# Designing a nanobody against an LXG domain-containing protein

The nanobody covers a helical surface on an LXG domain-containing protein from Bacillota. One stretch of this surface is rich in arginine, while the other mixes acidic residues with glutamines, an alanine and a histidine.

Target sequence: MKILHVRDLYHAIDGAMQSIDEKRRQLQQIRQSIRQFISLGHAFTGEGGDAIRNYYADCHIPFLTYLEQFLADFQHTLTQIKQAAASLESHEHEK

Starting nanobody: EVQLVESGGGLVQAGGFLRLSCELRGSTSSTYAVAWFRQAPGKEREFVAGMGETTDYAEFVKGRFTISRDNAKSTVYLQMSSLKPEDTAIYFCARIAALDPQEFEEDYQYWGRGTQVTVSS

Here is the predicted structure of the unmutated complex.
């Protein structure tokens, strides 16, 4: 196995962050669709309609929120790794 | 621990200026969207402005307020100008793990305690 150059690490991290951005955008669209669906409550009243709205609000929204938080935190961690690698590269070239 | 701390509120004359600050502790703002909401007495909290990959303004404040950020200080600002008495409210900052700000307050996970803005005529 060859030693990876720091540039190759940056490209890999950048690629991962782009893929995470795409997934976060998809989750944002799903959230908006769920909010729109829940708002249909004015068109459907009664226990059946309430049960469906509550299921989406009580199960899907919190789960979606967890995923969004996980992906945002993962991007933050990747940014920290990239910064640490840049710091090491800078020290290697100083003098 | 995510913590949001607002400052910069106060009493100002109509037509005046204020800059609100929201310091984000615990995480950077670069991966999370941040928004300002306001609540006047007896009214529901309403979206004012937000910043993520996009910058969004509520229709009622567009052109008078500018949202910005300083990543070195982990701080988001709301520059308010041409202030009117109807802008009197408690202003809150909030953070959401989404790419762009959302107008529904229920979608935000972290909130500051708010800072009072009072505009006298």
């Amino acid at each position: 196995m060859k030693i990876l150059h720091v540039r190759d690490l940056y490209h890999a991290i950048d690629g991962a962050m782009q893929s995470i951005d795409e997934k976060r955008r998809q989750l944002q669209q799903i959230r908006q669709s769920i909010r729109q669906f829940i708002s249909l409550g004015h068109a459907f009243t009664g226990e059946g309609g309430d049960a469906i709205r509550n299921y989406y609000a009580d199960c899907h929204i919190p789960f979606l929120t967890y995923l969004e938080q996980f992906l945002a935190d993962f991007q933050h961690t990747l940014t920290q790794i990239k910064q640490a690698a840049a710091s090491l590269e800078s020290h290697e070239h100083e003098k | 621990e995510v913590q949001l701390v607002e400052s910069g509120g106060g009493l100002v004359q109509a037509g005046g200026f204020l800059r609100l600050s929201c310091e984000l502790r615990g995480s950077t703002s670069s991966t999370y969207a941040v928004a300002w909401f306001r609540q006047a007495p007896g009214k529901e909290r309403e979206f004012v402005a937000g910043m993520g990959e996009t910058t969004d303004y509520a229709e009622f404040v567009k052109g008078r307020f500018t949202i910005s950020r300083d990543n070195a200080k982990s701080t988001v600002y709301l520059q308010m100008s041409s202030l009117k008495p109807e802008d009197t409210a408690i202003y809150f900052c909030a953070r959401i793990a989404a790419l762009d700000p959302q107008e529904f307050e229920e979608d935000y996970q972290y909130w500051g305690r708010g800072t009072q803005v009072t505009v006298s005529s």

All structures and outcomes here are computed, so each verdict comes from a prediction and not from an experiment. Each mutant is made from, and compared with, the template: the best design so far. Residues belong to the nanobody unless identified as the target's.

## CDR1 and its neighbouring loops

Q: What happens on changing serine 29 to asparagine and serine 30 to threonine?

A: Neither serine keeps steady contact with the target. The pair is predicted to be beneficial, and this mutant becomes the template. Asn29 hydrogen-bonds to target Asp73 and rests against target His76, while Thr31 gains a bond to the backbone of target Ala72. Asparagine's longer reach may explain the gain, though neither mutation is tested alone.

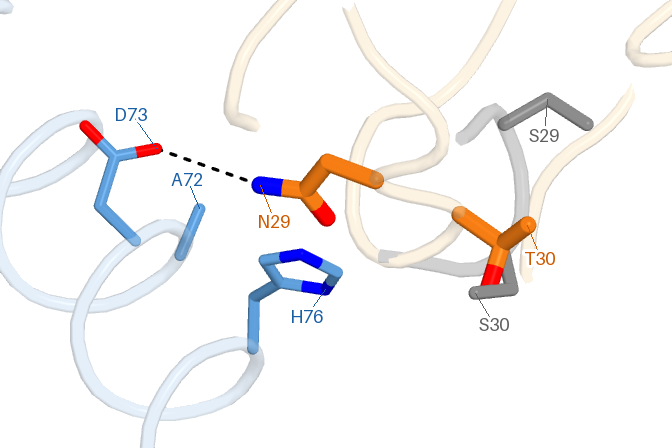
Serine 29 to asparagine and serine 30 to threonine, with old side chains gray, new ones orange, and target Ala72, Asp73 and His76 blue. These views use one predicted model apiece and draw its polar contacts as dashes; only those that persist from model to model count as bonds in the text.

Q: How about threonine 28 to glutamine with alanine 98 to tyrosine?

A: Thr28 grazes target His76, and Ala98 lightly meets target Arg24, Gln28 and Glu68. The modelled interface deteriorates. Tyr98 reaches target Arg31, Thr65 and Glu68, but CDR1 loses its newly gained hydrogen bonds. Accommodating the ring may shift that loop.

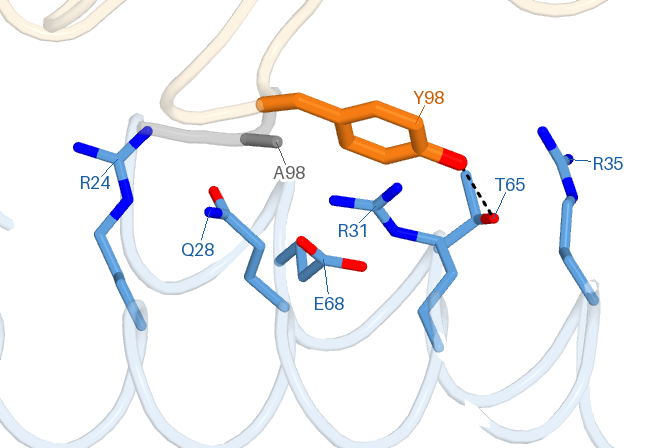
Alanine 98 to tyrosine, near target Arg31, Thr65 and Glu68.

Q: What follows from leucine 99 to phenylalanine and tyrosine 110 to lysine?

A: Leu99 lies against target Arg24 and Arg25, its backbone bonded to target Gln28. Tyr110 skims target Gln69. The pair is predicted to be strongly deleterious. No reliable placement of the nanobody emerges, so contacts cannot show which mutation is responsible.

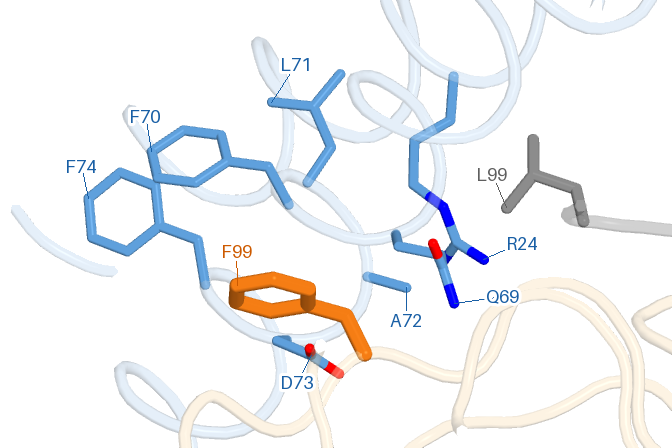
Leucine 99 to phenylalanine, overlaid on the template's pose, with target Arg24 and Gln69 through Phe74.

Q: What about threonine 28 to asparagine plus glutamate 53 to asparagine?

A: Thr28 brushes target His76. Glu53, in CDR2, forms a salt bridge with target Arg25 but sits near the like-charged target Asp21. The result is predicted to be neutral, and the template stays. The Asn28 backbone bonds to target His76, while Asn53 hardly reaches target Arg25. Losing an attraction and a repulsion together may even out.

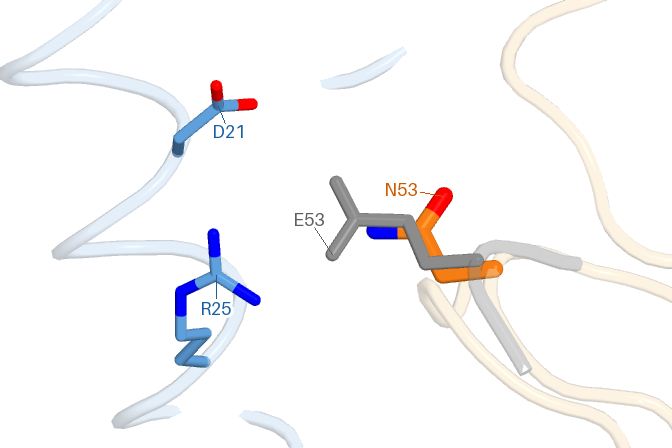
Glutamate 53 to asparagine, beside target Asp21 and Arg25.

Q: How do threonine 31 to glutamate and alanine 97 to lysine fare?

A: Thr31 nestles against target Ala72, Gln75 and His76, and Ala97 against target Glu68 and Gln69. Both backbones bond to target Arg24. The modelled interface deteriorates sharply, leaving no dependable pose. One or both sites probably lack room for a long, charged side chain.

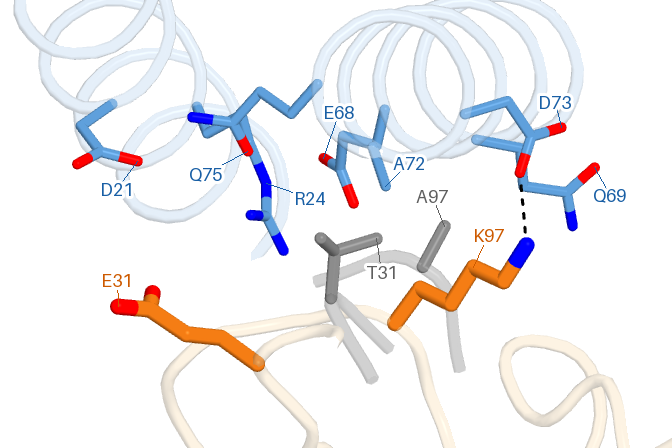
Threonine 31 to glutamate and alanine 97 to lysine, with target Arg24, Glu68, Gln69, Ala72 and Gln75.

## The rim of the interface

Q: What comes of valine 34 to alanine with phenylalanine 104 to tyrosine?

A: Val34 has no lasting target contact, while Phe104 leans on target Arg35. The modelled interface improves, and both mutations enter the template. Tyr104 keeps an aromatic ring against that arginine, and Ala34 stays out of contact. The contacts do not explain the gain.

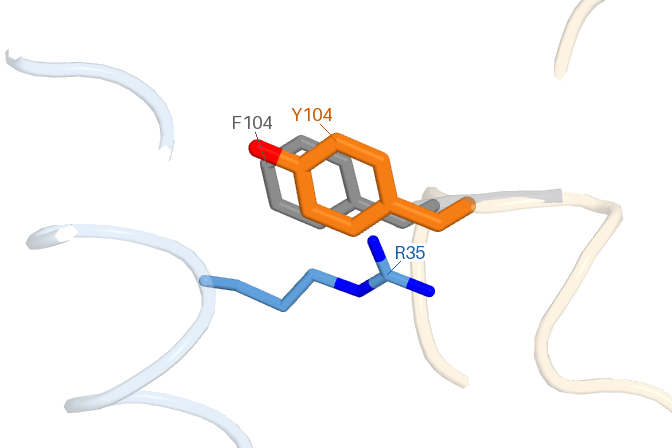
Phenylalanine 104 to tyrosine, beside target Arg35.

Q: What does threonine 28 to leucine do?

A: Thr28 makes glancing contact with target His76 and Gln80. The mutation is predicted to be deleterious. Leu28 finds no steady partner, and Thr31 loses its packing against target His76. A larger, greasy side chain may fit poorly at this polar edge.

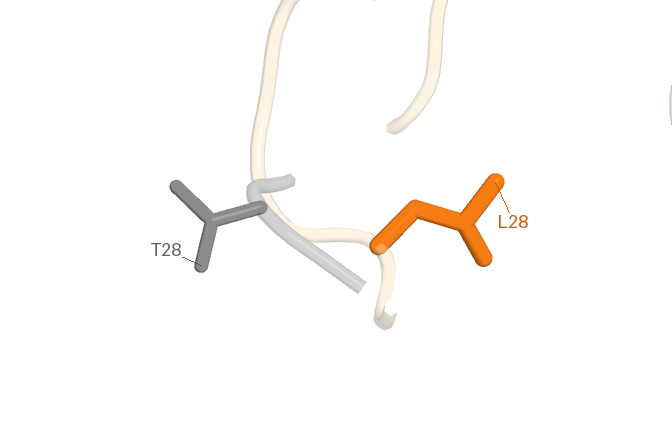
Threonine 28 to leucine, with the old binder overlaid on the new pose and no target residue near enough to draw.

Q: And glutamate 106 to alanine?

A: Glu106 only just reaches target Arg35. The modelled interface is essentially unchanged, so the template is kept. Ala106 makes similarly faint contact, suggesting that this charge contributes little.

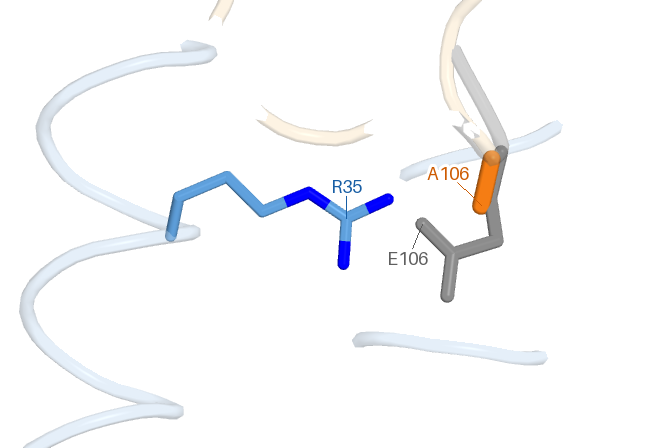
Glutamate 106 to alanine, near target Arg35.

## CDR3 across the helices

Q: What is the effect of alanine 97 to valine and aspartate 100 to glutamate?

A: Ala97 sits against target Glu68 and Gln69, and Asp100 bonds to target Gln28 through both backbone and side chain. The modelled interface deteriorates. Val97 keeps its neighbours, but Glu100 lacks the side-chain bond, and Thr31 loses contacts with target Ala72 and Gln75. Extra bulk at either position may displace CDR1.

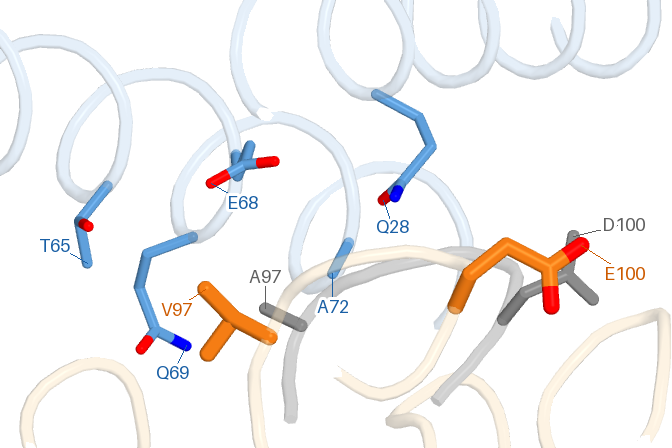
Alanine 97 to valine and aspartate 100 to glutamate, with target Gln28, Glu68 and Gln69.

Q: How does alanine 97 to threonine fare alone?

A: Ala97 presents just a methyl group to target Glu68 and Gln69. The mutation is predicted to be severely deleterious. The nanobody cannot be placed with confidence, perhaps because a branched, polar side chain crowds this spot and buries an unpaired hydroxyl.

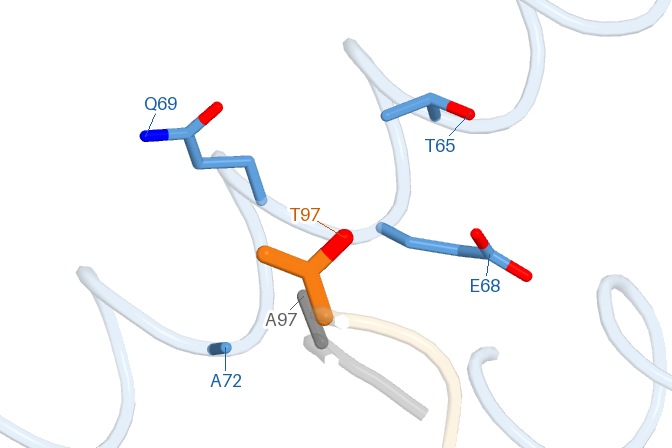
Alanine 97 to threonine, among target Thr65, Glu68, Gln69 and Ala72.

Q: What about glutamine 102 to glycine with tyrosine 104 to glycine?

A: Gln102 rests on target Arg31, and Tyr104 on target Arg35. This mutant is predicted to be deleterious. Both contacts vanish, although Glu106 gains a salt bridge to target Arg35. Lost packing and a floppier loop are plausible causes.

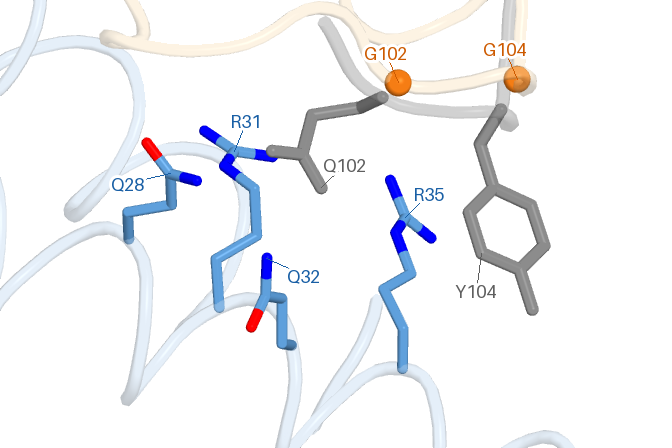
Glutamine 102 and tyrosine 104 to glycine, with target Gln28, Arg31, Gln32 and Arg35.

Q: What results from alanine 98 to tyrosine and leucine 99 to tryptophan?

A: The Ala98 backbone bonds to target Arg24, and Leu99 lies along target Arg24 and Arg25. The modelled interface deteriorates greatly, and no trustworthy arrangement is found. Large rings may keep this segment's backbone from approaching the target.

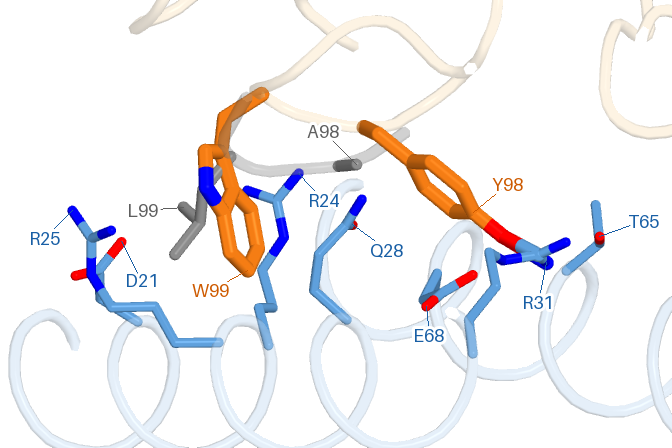
Alanine 98 to tyrosine and leucine 99 to tryptophan, with target Arg24, Arg25, Gln28 and Glu68.

## CDR1 at target Ala72 and Asp73

Q: What happens with tyrosine 32 to arginine and glutamine 109 to arginine?

A: Tyr32 covers target Ala72 and hydrogen-bonds to target Asp73, while Gln109 meets target Gln69. The pair is predicted to be deleterious. Neither arginine forms a salt bridge, and Asn29 and Thr31 lose hydrogen bonds. Shape seems to matter more here than opposite charge.

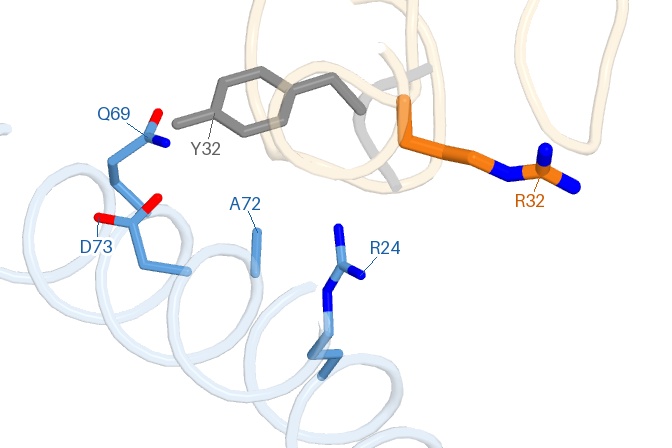
Tyrosine 32 to arginine, with target Arg24, Gln69, Ala72 and Asp73.

Q: And threonine 31 to alanine with tyrosine 32 to methionine?

A: Together, Thr31 and Tyr32 engage target Arg24, Ala72, Asp73, Gln75 and His76. The modelled interface deteriorates markedly. Ala31 retains only the backbone bond to target Arg24, and Met32 just grazes target Gln69. Removing both hydroxyls and the ring probably undoes a close fit, though each mutation's share is unknown.

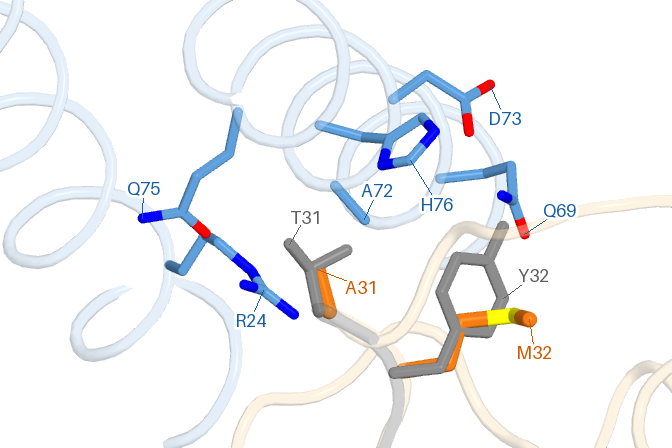
Threonine 31 to alanine and tyrosine 32 to methionine, with target Ala72, Asp73, Gln75 and His76.

## CDR3 near target Arg31 and Gln69

Q: What does glutamine 102 to aspartate do?

A: Gln102 lies against target Arg31. The mutation is predicted to be beneficial and joins the template. Asp102 forms a salt bridge with that arginine, and Tyr32 gains a hydrogen bond to target Gln69. Replacing a neutral contact with a charge pair is the likely reason.

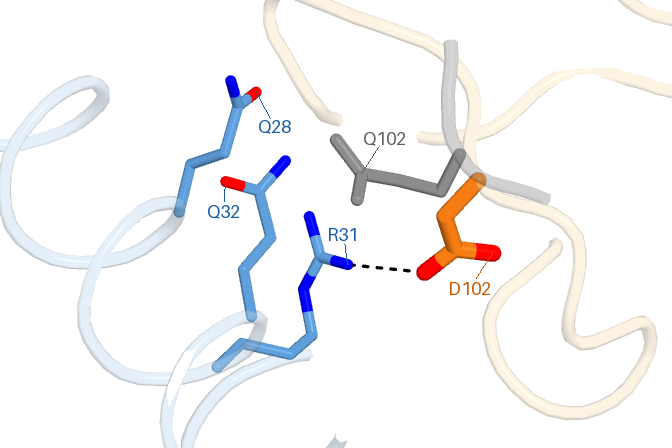
Glutamine 102 to aspartate, near target Gln28, Arg31 and Gln32.

Q: What does isoleucine 96 to aspartate do?

A: Ile96 has only slight contact with target Arg31. The modelled interface deteriorates steeply. Asp96 does form a salt bridge to that arginine, but Thr31 loses packing on target Ala72 and Gln75, and Tyr32 loses its bond to target Gln69. The isoleucine may support the shape of the loops.

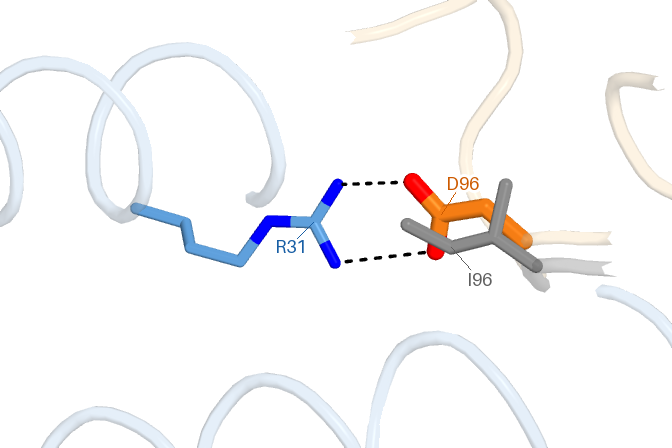
Isoleucine 96 to aspartate, beside target Arg31.

Q: How about alanine 97 to leucine?

A: In this template, Ala97 rests against target Gln69. The mutation is predicted to be highly deleterious. Leu97 adds contacts with target Arg24 and Glu68, yet Thr31 loses its hold on target Ala72 and His76. The larger side chain may act as a wedge, consistent with the other replacements here.

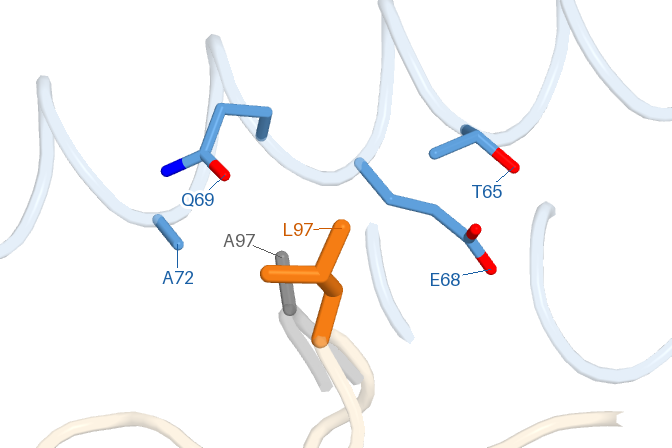
Alanine 97 to leucine, among target Thr65, Glu68, Gln69 and Ala72.

## The whole interface

The best design carries serine 29 to asparagine, serine 30 to threonine, valine 34 to alanine, glutamine 102 to aspartate and phenylalanine 104 to tyrosine. Its modelled interface improves greatly over the start and is predicted with moderate confidence.

Final nanobody: EVQLVESGGGLVQAGGFLRLSCELRGSTNTTYAAAWFRQAPGKEREFVAGMGETTDYAEFVKGRFTISRDNAKSTVYLQMSSLKPEDTAIYFCARIAALDPDEYEEDYQYWGRGTQVTVSS

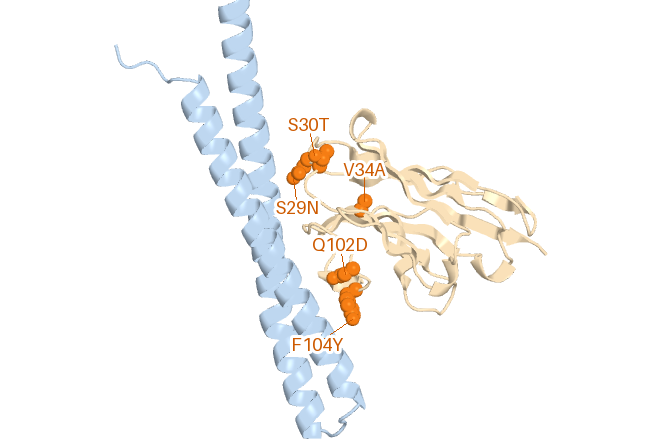
The final complex, with the target pale blue, the nanobody pale orange, and side chains that differ from the start as orange spheres.

In CDR1, the predictions favor close-fitting hydrogen-bonding groups: an amide at 29, threonine at 31 and tyrosine at 32, set against target Ala72, Asp73 and His76. In CDR3 they favor small alanines at 97 and 98, leucine at 99 along target Arg24 and Arg25, and a short aspartate at 100 for target Gln28. Target Arg31 and Arg35 are best met by the acidic Asp102 and Asp107 and an aromatic ring at 104.

The predictions disfavor enlarging Ala97, putting aspartate at 96 or placing leucine at 28. On the evidence of paired mutations, they also disfavor rings at 98 and 99, glycines at 102 and 104, and replacing Thr31 or Tyr32. Across these mutants, a new CDR3 contact is favored only when CDR1 keeps its hold on the target.